Scientist: The target is a DUF721 domain-containing protein from a Patescibacteria bacterium: MLDIKTLLEKTIKKHGFNKKIAEKKVKEVFSQVVEQLFDKGLAYRVKPMNIKEGYLTVASLSDSSIEQIKIKEAKIISKINQELGEDIVKNIKYLS

The starting binder is a nanobody: EVQLVESGGGLVQAGGSLRLSCVASGIISSDGAMAWYRQPPGNERDWVATILILGTRYADSVKGRFTVSRDNAKNTLYLQMNSLEPEDTATYYCWDAKRDIWGQGTLVTVSS

The two are predicted to dock like this:
Amino acid sequence: MLDIKTLLEKTIKKHGFNKKIAEKKVKEVFSQVVEQLFDKGLAYRVKPMNIKEGYLTVASLSDSSIEQIKIKEAKIISKINQELGEDIVKNIKYLS
Amino acid sequence: EVQLVESGGGLVQAGGSLRLSCVASGIISSDGAMAWYRQPPGNERDWVATILILGTRYADSVKGRFTVSRDNAKNTLYLQMNSLEPEDTATYYCWDAKRDIWGQGTLVTVSS
């Protein structure tokens, strides 16, 4: 059932946003989602860097890896936001 | 139950334009990602365009010619296709990424 601590944490998460904590979590979930949708190899070759104003910056030295991500970009973003419980990632920016 | 219905396909001459619509029945999240895919005759389904919460993404083959947009009040996703080429001939499918559901498709035929 509800306790006061849990209710307060839900309220803070819903109305307040700790940028550093959310960024670390977004990056972790991105790598997990890529591994789930593809494999560990692609998850290793594509690195989440930071998130700013809803743009998740992702880097890779492999153009083919970036193209694989783009094809399923909508699903990747949807799964990240579902795991986080809110629409934190709104687009992906690629660095090559 | 949410369903996607594409429309607006047809026969068009090369260089022409078409606008495809994808109407969602029921309540869908307007903040989710949606995409257009196409399946050329005898080939696999290829990604065409994605609309995100912020911005859009296009396959290289359609950049500058196609525009994806969304009217959240009407639960409708659009694909404006300009400067059509015979290689654009395909069945076009709308996809809701959050629900992992597809429409039935609308056929576009571009003749030279």

How does it sit?

Colleague: The structures and outcomes here come from computation, with nothing measured. Numbering is sequential along each chain, rather than by an antibody scheme.

The nanobody covers a target helix and the neighbouring loop and strands. Its framework Tyr37 and Trp47 meet the target's Ile71, while its Ala33, Thr50, Trp95 and Ala97 surround the target's Ala74. CDR2 runs along the target's Lys90 and Asn91. The binder's Arg57 and Asp100 form salt bridges with the target's Glu73 and Lys75, respectively. Each candidate is compared with the parent, the best design so far.

Scientist: Would Ile53→Thr, in CDR2, bind better or worse than the parent?

Colleague: Worse, by prediction. Isoleucine rests against the target's Asp87 and Lys90, whereas threonine keeps only Lys90. It may give up nonpolar contact without gaining anything in return. The parent stays.

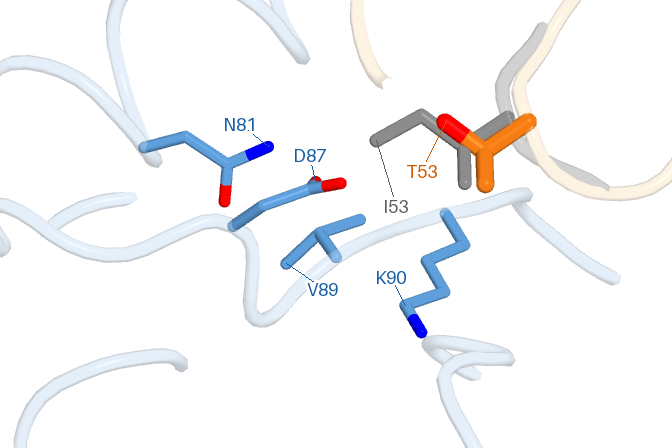
Ile53→Thr near the target's Asp87 and Lys90, with the old side chain gray, the new one orange and target residues blue. The close-ups each come from a single predicted structure, whose polar contacts are dashed; the discussion ignores those that don't recur across predictions.

Scientist: Can I order Gly55→Ser without worrying about losing binding?

Colleague: No, predicted binding drops sharply. This CDR2 glycine only grazes the target's Asn91, and the serine candidate has no reliable pose. Glycine may allow a backbone shape that other residues resist.

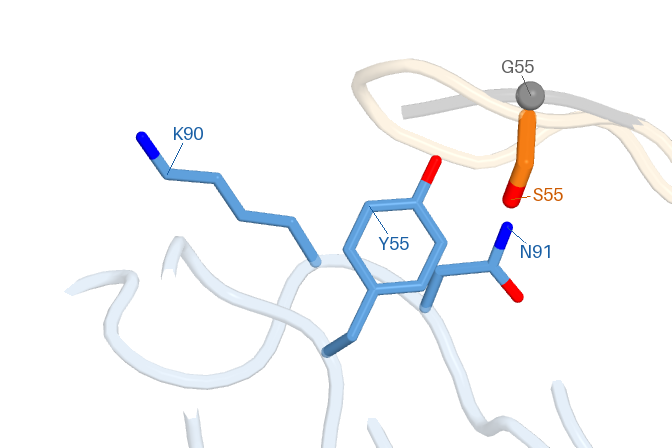
Gly55→Ser, laid onto the parent's pose, near the target's Tyr55, Lys90 and Asn91.

Scientist: Consider Arg57→Thr. Does it raise, lower or preserve binding?

Colleague: It greatly lowers predicted binding. Besides its salt bridge to the target's Glu73, this CDR2 arginine hydrogen-bonds to the target's Asn91 and Ile92 backbone. Short, neutral threonine presumably cannot link helix and strand that way, and the candidate finds no dependable placement.

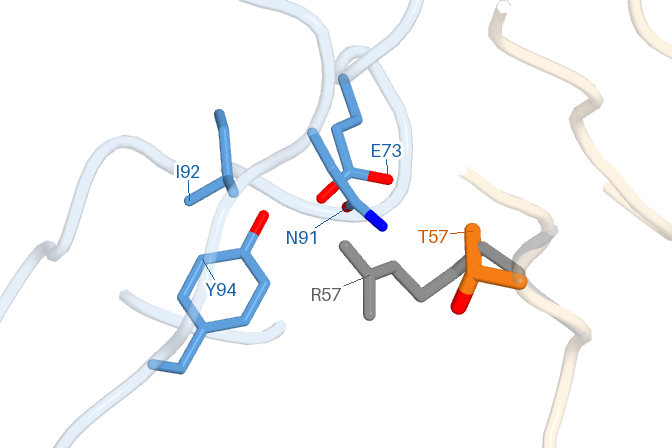
Arg57→Thr, overlaid on the parent's pose, with the target's Glu73, Asn91 and Ile92.

Scientist: If Ala33→Val + Ile53→Trp + Ala97→Gln + Lys98→Tyr were made, would binding suffer?

Colleague: Yes, it is expected to suffer badly. In the parent, both alanines touch the target's Ala74, Ile53 lies against the target's loop, and Lys98 brushes the target's Ser78. Every replacement is bulkier, so crowding is plausible, but the pose is uncertain and no single mutation can be blamed.

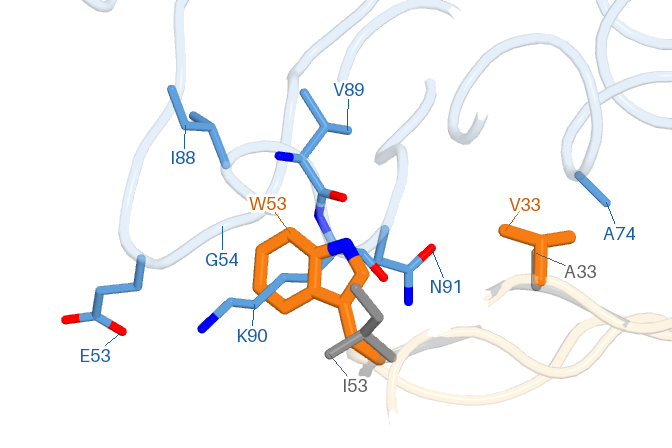
Ile53→Trp and Ala33→Val, placed on the parent's pose, near the target's Ala74 and Lys90.

Scientist: Does Ala33→Met + Ile53→Lys + Leu54→Tyr + Lys98→His compromise recognition?

Colleague: Yes, severely in the prediction, which offers no trustworthy pose. The parent's Leu54 packs against the target's Tyr55 and Lys90, with its backbone hydrogen-bonded to the target's Lys90 and Asn91. Tyrosine might disturb that fit, or methionine might crowd the helix; the effects cannot be separated.

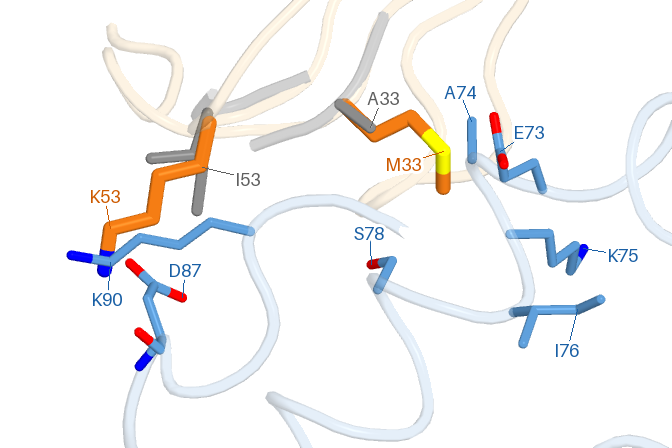
Ala33→Met and Ile53→Lys, laid onto the parent's pose, near the target's Ala74, Asp87 and Lys90.

Scientist: Is Gly55→Pro predicted to be the better binder?

Colleague: No, it is predicted to be far worse, with no settled placement. Glycine has little target contact to lose, so the backbone is again the likely issue: proline restricts it and removes an amide hydrogen.

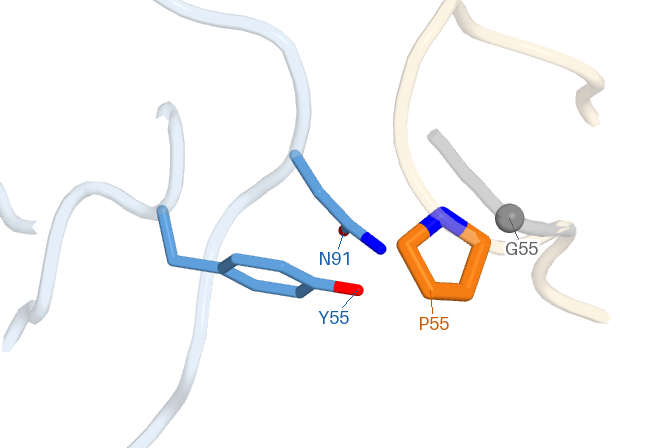
Gly55→Pro, overlaid on the parent's pose, beside the target's Tyr55 and Asn91.

Scientist: Would Leu52→Val bind better or worse than the parent?

Colleague: Better, as modelled. Valine keeps this CDR2 position's contacts with the target's Ile77 and Asn91, while the binder's Arg57 gains packing against the target's Glu73 and Tyr94. The shorter hydrophobic side chain may let the loop settle closer. This becomes the parent.

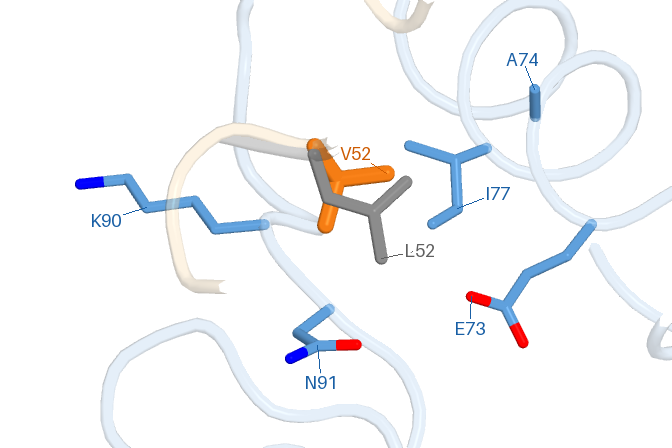
Leu52→Val near the target's Ile77 and Asn91.

Scientist: Can I order Thr50→Val without risking binding?

Colleague: No, computed binding falls steeply and the pose becomes unreliable. Thr50 sits against the target's Ala74. Valine has nearly the same shape, which suggests that the hydroxyl matters, though the target contacts do not show why.

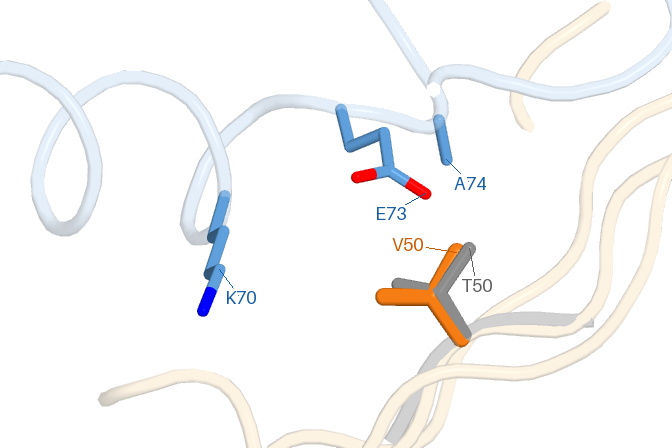
Thr50→Val, placed on the parent's pose, near the target's Lys70, Glu73 and Ala74.

Scientist: Consider Asp31→Asn + Ala33→Gln + Ile53→Thr + Leu54→Val. Is binding raised, lowered or preserved?

Colleague: Much lowered, by prediction, with no convincing pose. Neutralizing Asp31 in CDR1 should ease repulsion from the target's Asp87. However, glutamine adds bulk beside the target's Ala74, valine shortens the reach toward its Tyr55, and Ile53→Thr has already fared worse alone. Any benefit from Asn31 is hidden.

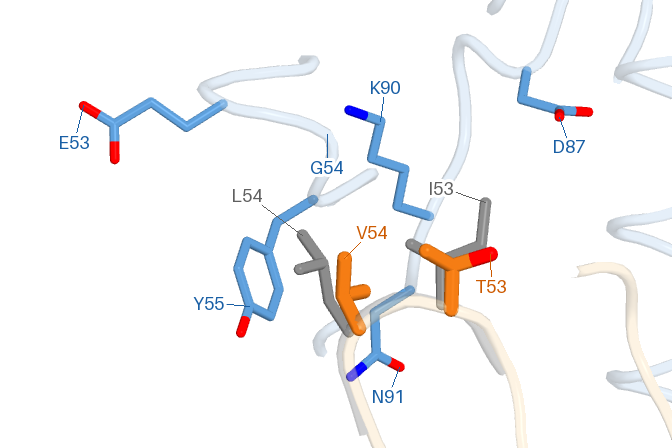
Leu54→Val and Ile53→Thr, laid onto the parent's pose, near the target's Tyr55, Asp87 and Lys90.

Scientist: With Ile53→Arg + Leu54→Gly + Gly55→Val + Asp100→Glu, would binding suffer?

Colleague: Yes, predicted binding suffers heavily, and placement is uncertain. The candidate strips away the side chain that meets the target's Tyr55, puts a positive charge near its Lys90 and replaces the sensitive Gly55. Any of these could contribute. Asp100, in CDR3, only skims the target's Lys75 in this parent.

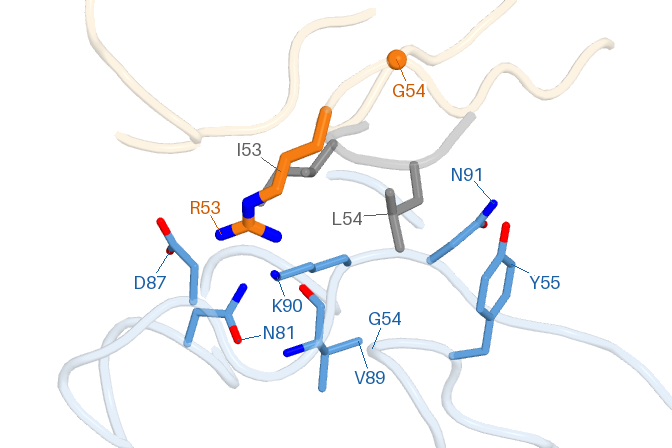
Leu54→Gly and Ile53→Arg, overlaid on the parent's pose, near the target's Tyr55, Asp87 and Lys90.

Scientist: Does Ile53→Ala + Leu54→Ile + Trp95→Tyr + Arg99→Asn compromise recognition?

Colleague: No, predicted recognition improves. Ala53 loses contact with the target's Asp87 but gains a backbone-to-backbone hydrogen bond with its Lys90. Ile54 keeps the bonds to the target's Lys90 and Asn91 and adds packing on Asn91, though a hydrogen bond to the target's Tyr55 goes.

In CDR3, Tyr95 merely grazes the target's Lys75, where tryptophan pressed on both Lys75 and Ala74. Position 99 has no steady contact either way. A closer CDR2 fit may explain the gain, but no mutation earns the credit alone. All four carry forward.

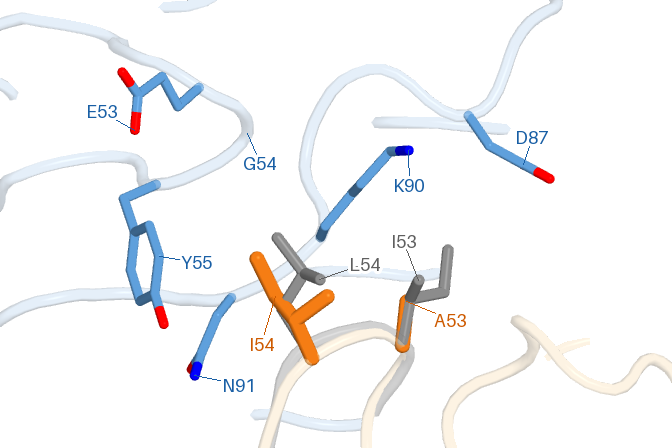
Leu54→Ile and Ile53→Ala near the target's Tyr55, Lys90 and Asn91.

Scientist: Is Ala33→Ser predicted to be the better binder?

Colleague: Yes, it is predicted better and becomes the parent. Both side chains touch the target's Ala74 from CDR1. Serine adds a hydroxyl with little bulk, but no new hydrogen bond to the target appears, so the contacts leave the gain unexplained.

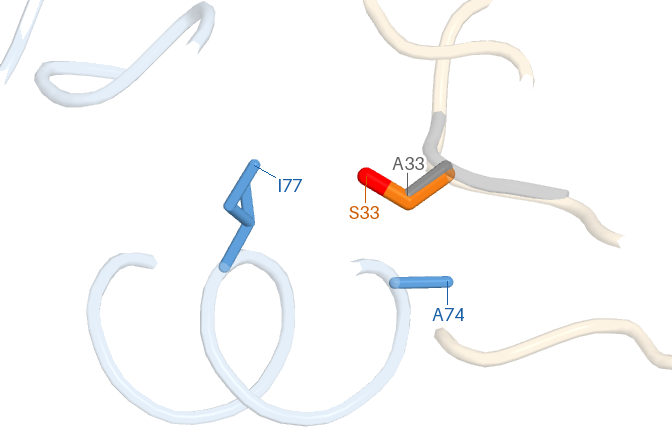
Ala33→Ser beside the target's Ala74 and Ile77.

Scientist: Would Gly55→Trp bind better or worse than the parent?

Colleague: Far worse, according to the prediction, and without a credible pose. Small serine, rigid proline and bulky tryptophan all fare badly at this spot by the target's Asn91. That suggests the loop needs glycine's flexibility or its lack of a side chain.

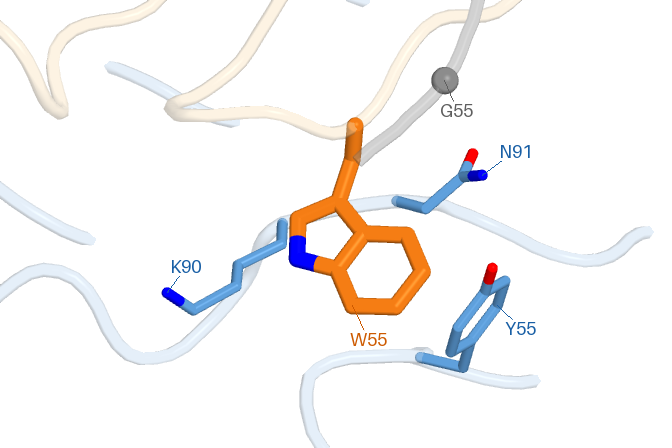
Gly55→Trp near the target's Tyr55, Lys90 and Asn91.

Scientist: Can I order Ser33→Trp + Val52→Ile + Arg57→Asn + Tyr95→Phe without losing binding?

Colleague: No, a large loss is expected, and the placement is unresolved. Asparagine cannot supply arginine's salt bridge to the target's Glu73, and tryptophan may crowd the target's Ala74. Those are the likelier causes, although the subtler changes at positions 52 and 95 cannot be cleared.

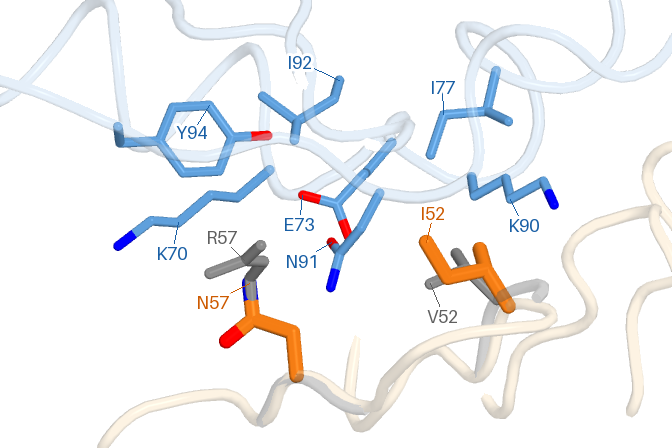
Arg57→Asn and Val52→Ile, placed on the parent's pose, near the target's Glu73, Ile77 and Asn91.

Scientist: Consider Arg57→Tyr. Does it raise, lower or preserve binding?

Colleague: It lowers modelled binding drastically, leaving no reliable pose. Here arginine packs against the target's Lys70, Glu73 and Tyr94 while keeping its polar bonds. Tyrosine offers bulk but, like threonine, lacks the charge and branched hydrogen-bonding tip, which probably matter more than size.

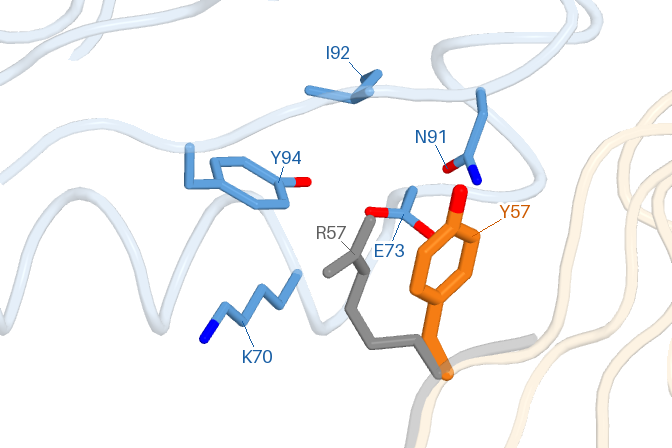
Arg57→Tyr, laid onto the parent's pose, among the target's Lys70, Glu73, Asn91 and Tyr94.

Scientist: If Ala53→Val were made, would binding suffer?

Colleague: Yes, predicted binding would suffer, so alanine stays. Valine still touches the target's Lys90 but loses the backbone hydrogen bond to it. Isoleucine and threonine lack that bond too, suggesting that branching next to the backbone holds the chains apart.

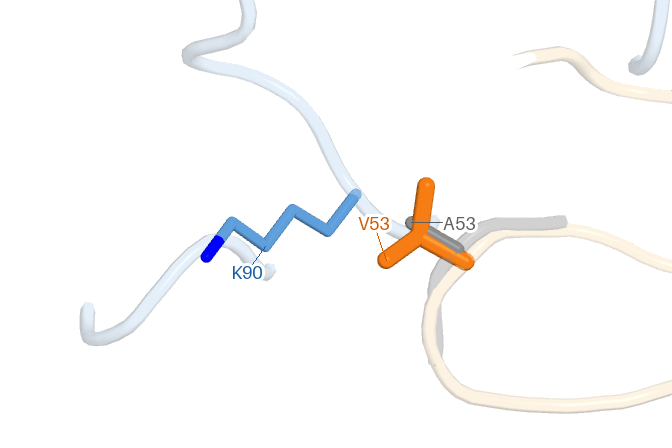
Ala53→Val beside the target's Lys90.

Scientist: Which design comes out best overall?

Colleague: The one carrying Ala33→Ser + Leu52→Val + Ile53→Ala + Leu54→Ile + Trp95→Tyr + Arg99→Asn. It is predicted to bind far better than the starting design, with a confidently modelled interface.

Its sequence is: EVQLVESGGGLVQAGGSLRLSCVASGIISSDGSMAWYRQPPGNERDWVATIVAIGTRYADSVKGRFTVSRDNAKNTLYLQMNSLEPEDTATYYCYDAKNDIWGQGTLVTVSS

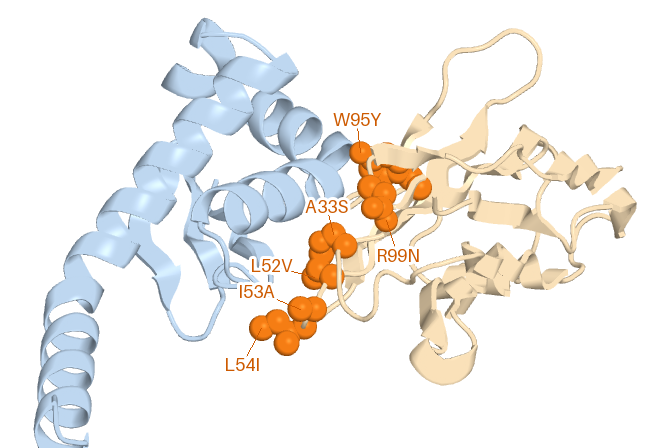
The whole final complex, with the target pale blue, the binder pale orange and side chains that differ from the start as orange spheres.

Scientist: So what does this target want from a binder?

Colleague: The predictions favor a CDR2 that lies close along the target's Lys90 and Asn91. That means compact, hydrophobic valine at binder position 52, alanine at 53 to permit backbone pairing, a hydrophobic residue such as isoleucine at 54, and glycine at 55. Arg57 appears central, tying the target's Glu73 to the adjacent strand.

Around the target's Ala74, they favor the binder's small Ser33 and Thr50, with Ala97 retained. The binder's Tyr37 and Trp47 against the target's Ile71, and its Asp100 paired with the target's Lys75, complete the modelled interface, though none is tested alone.

Avoid replacing the binder's Gly55 or Arg57, removing the hydroxyl from Thr50, or putting valine or threonine at 53. Bulk at 33 also looks unfavorable, although that evidence comes only from combined mutations.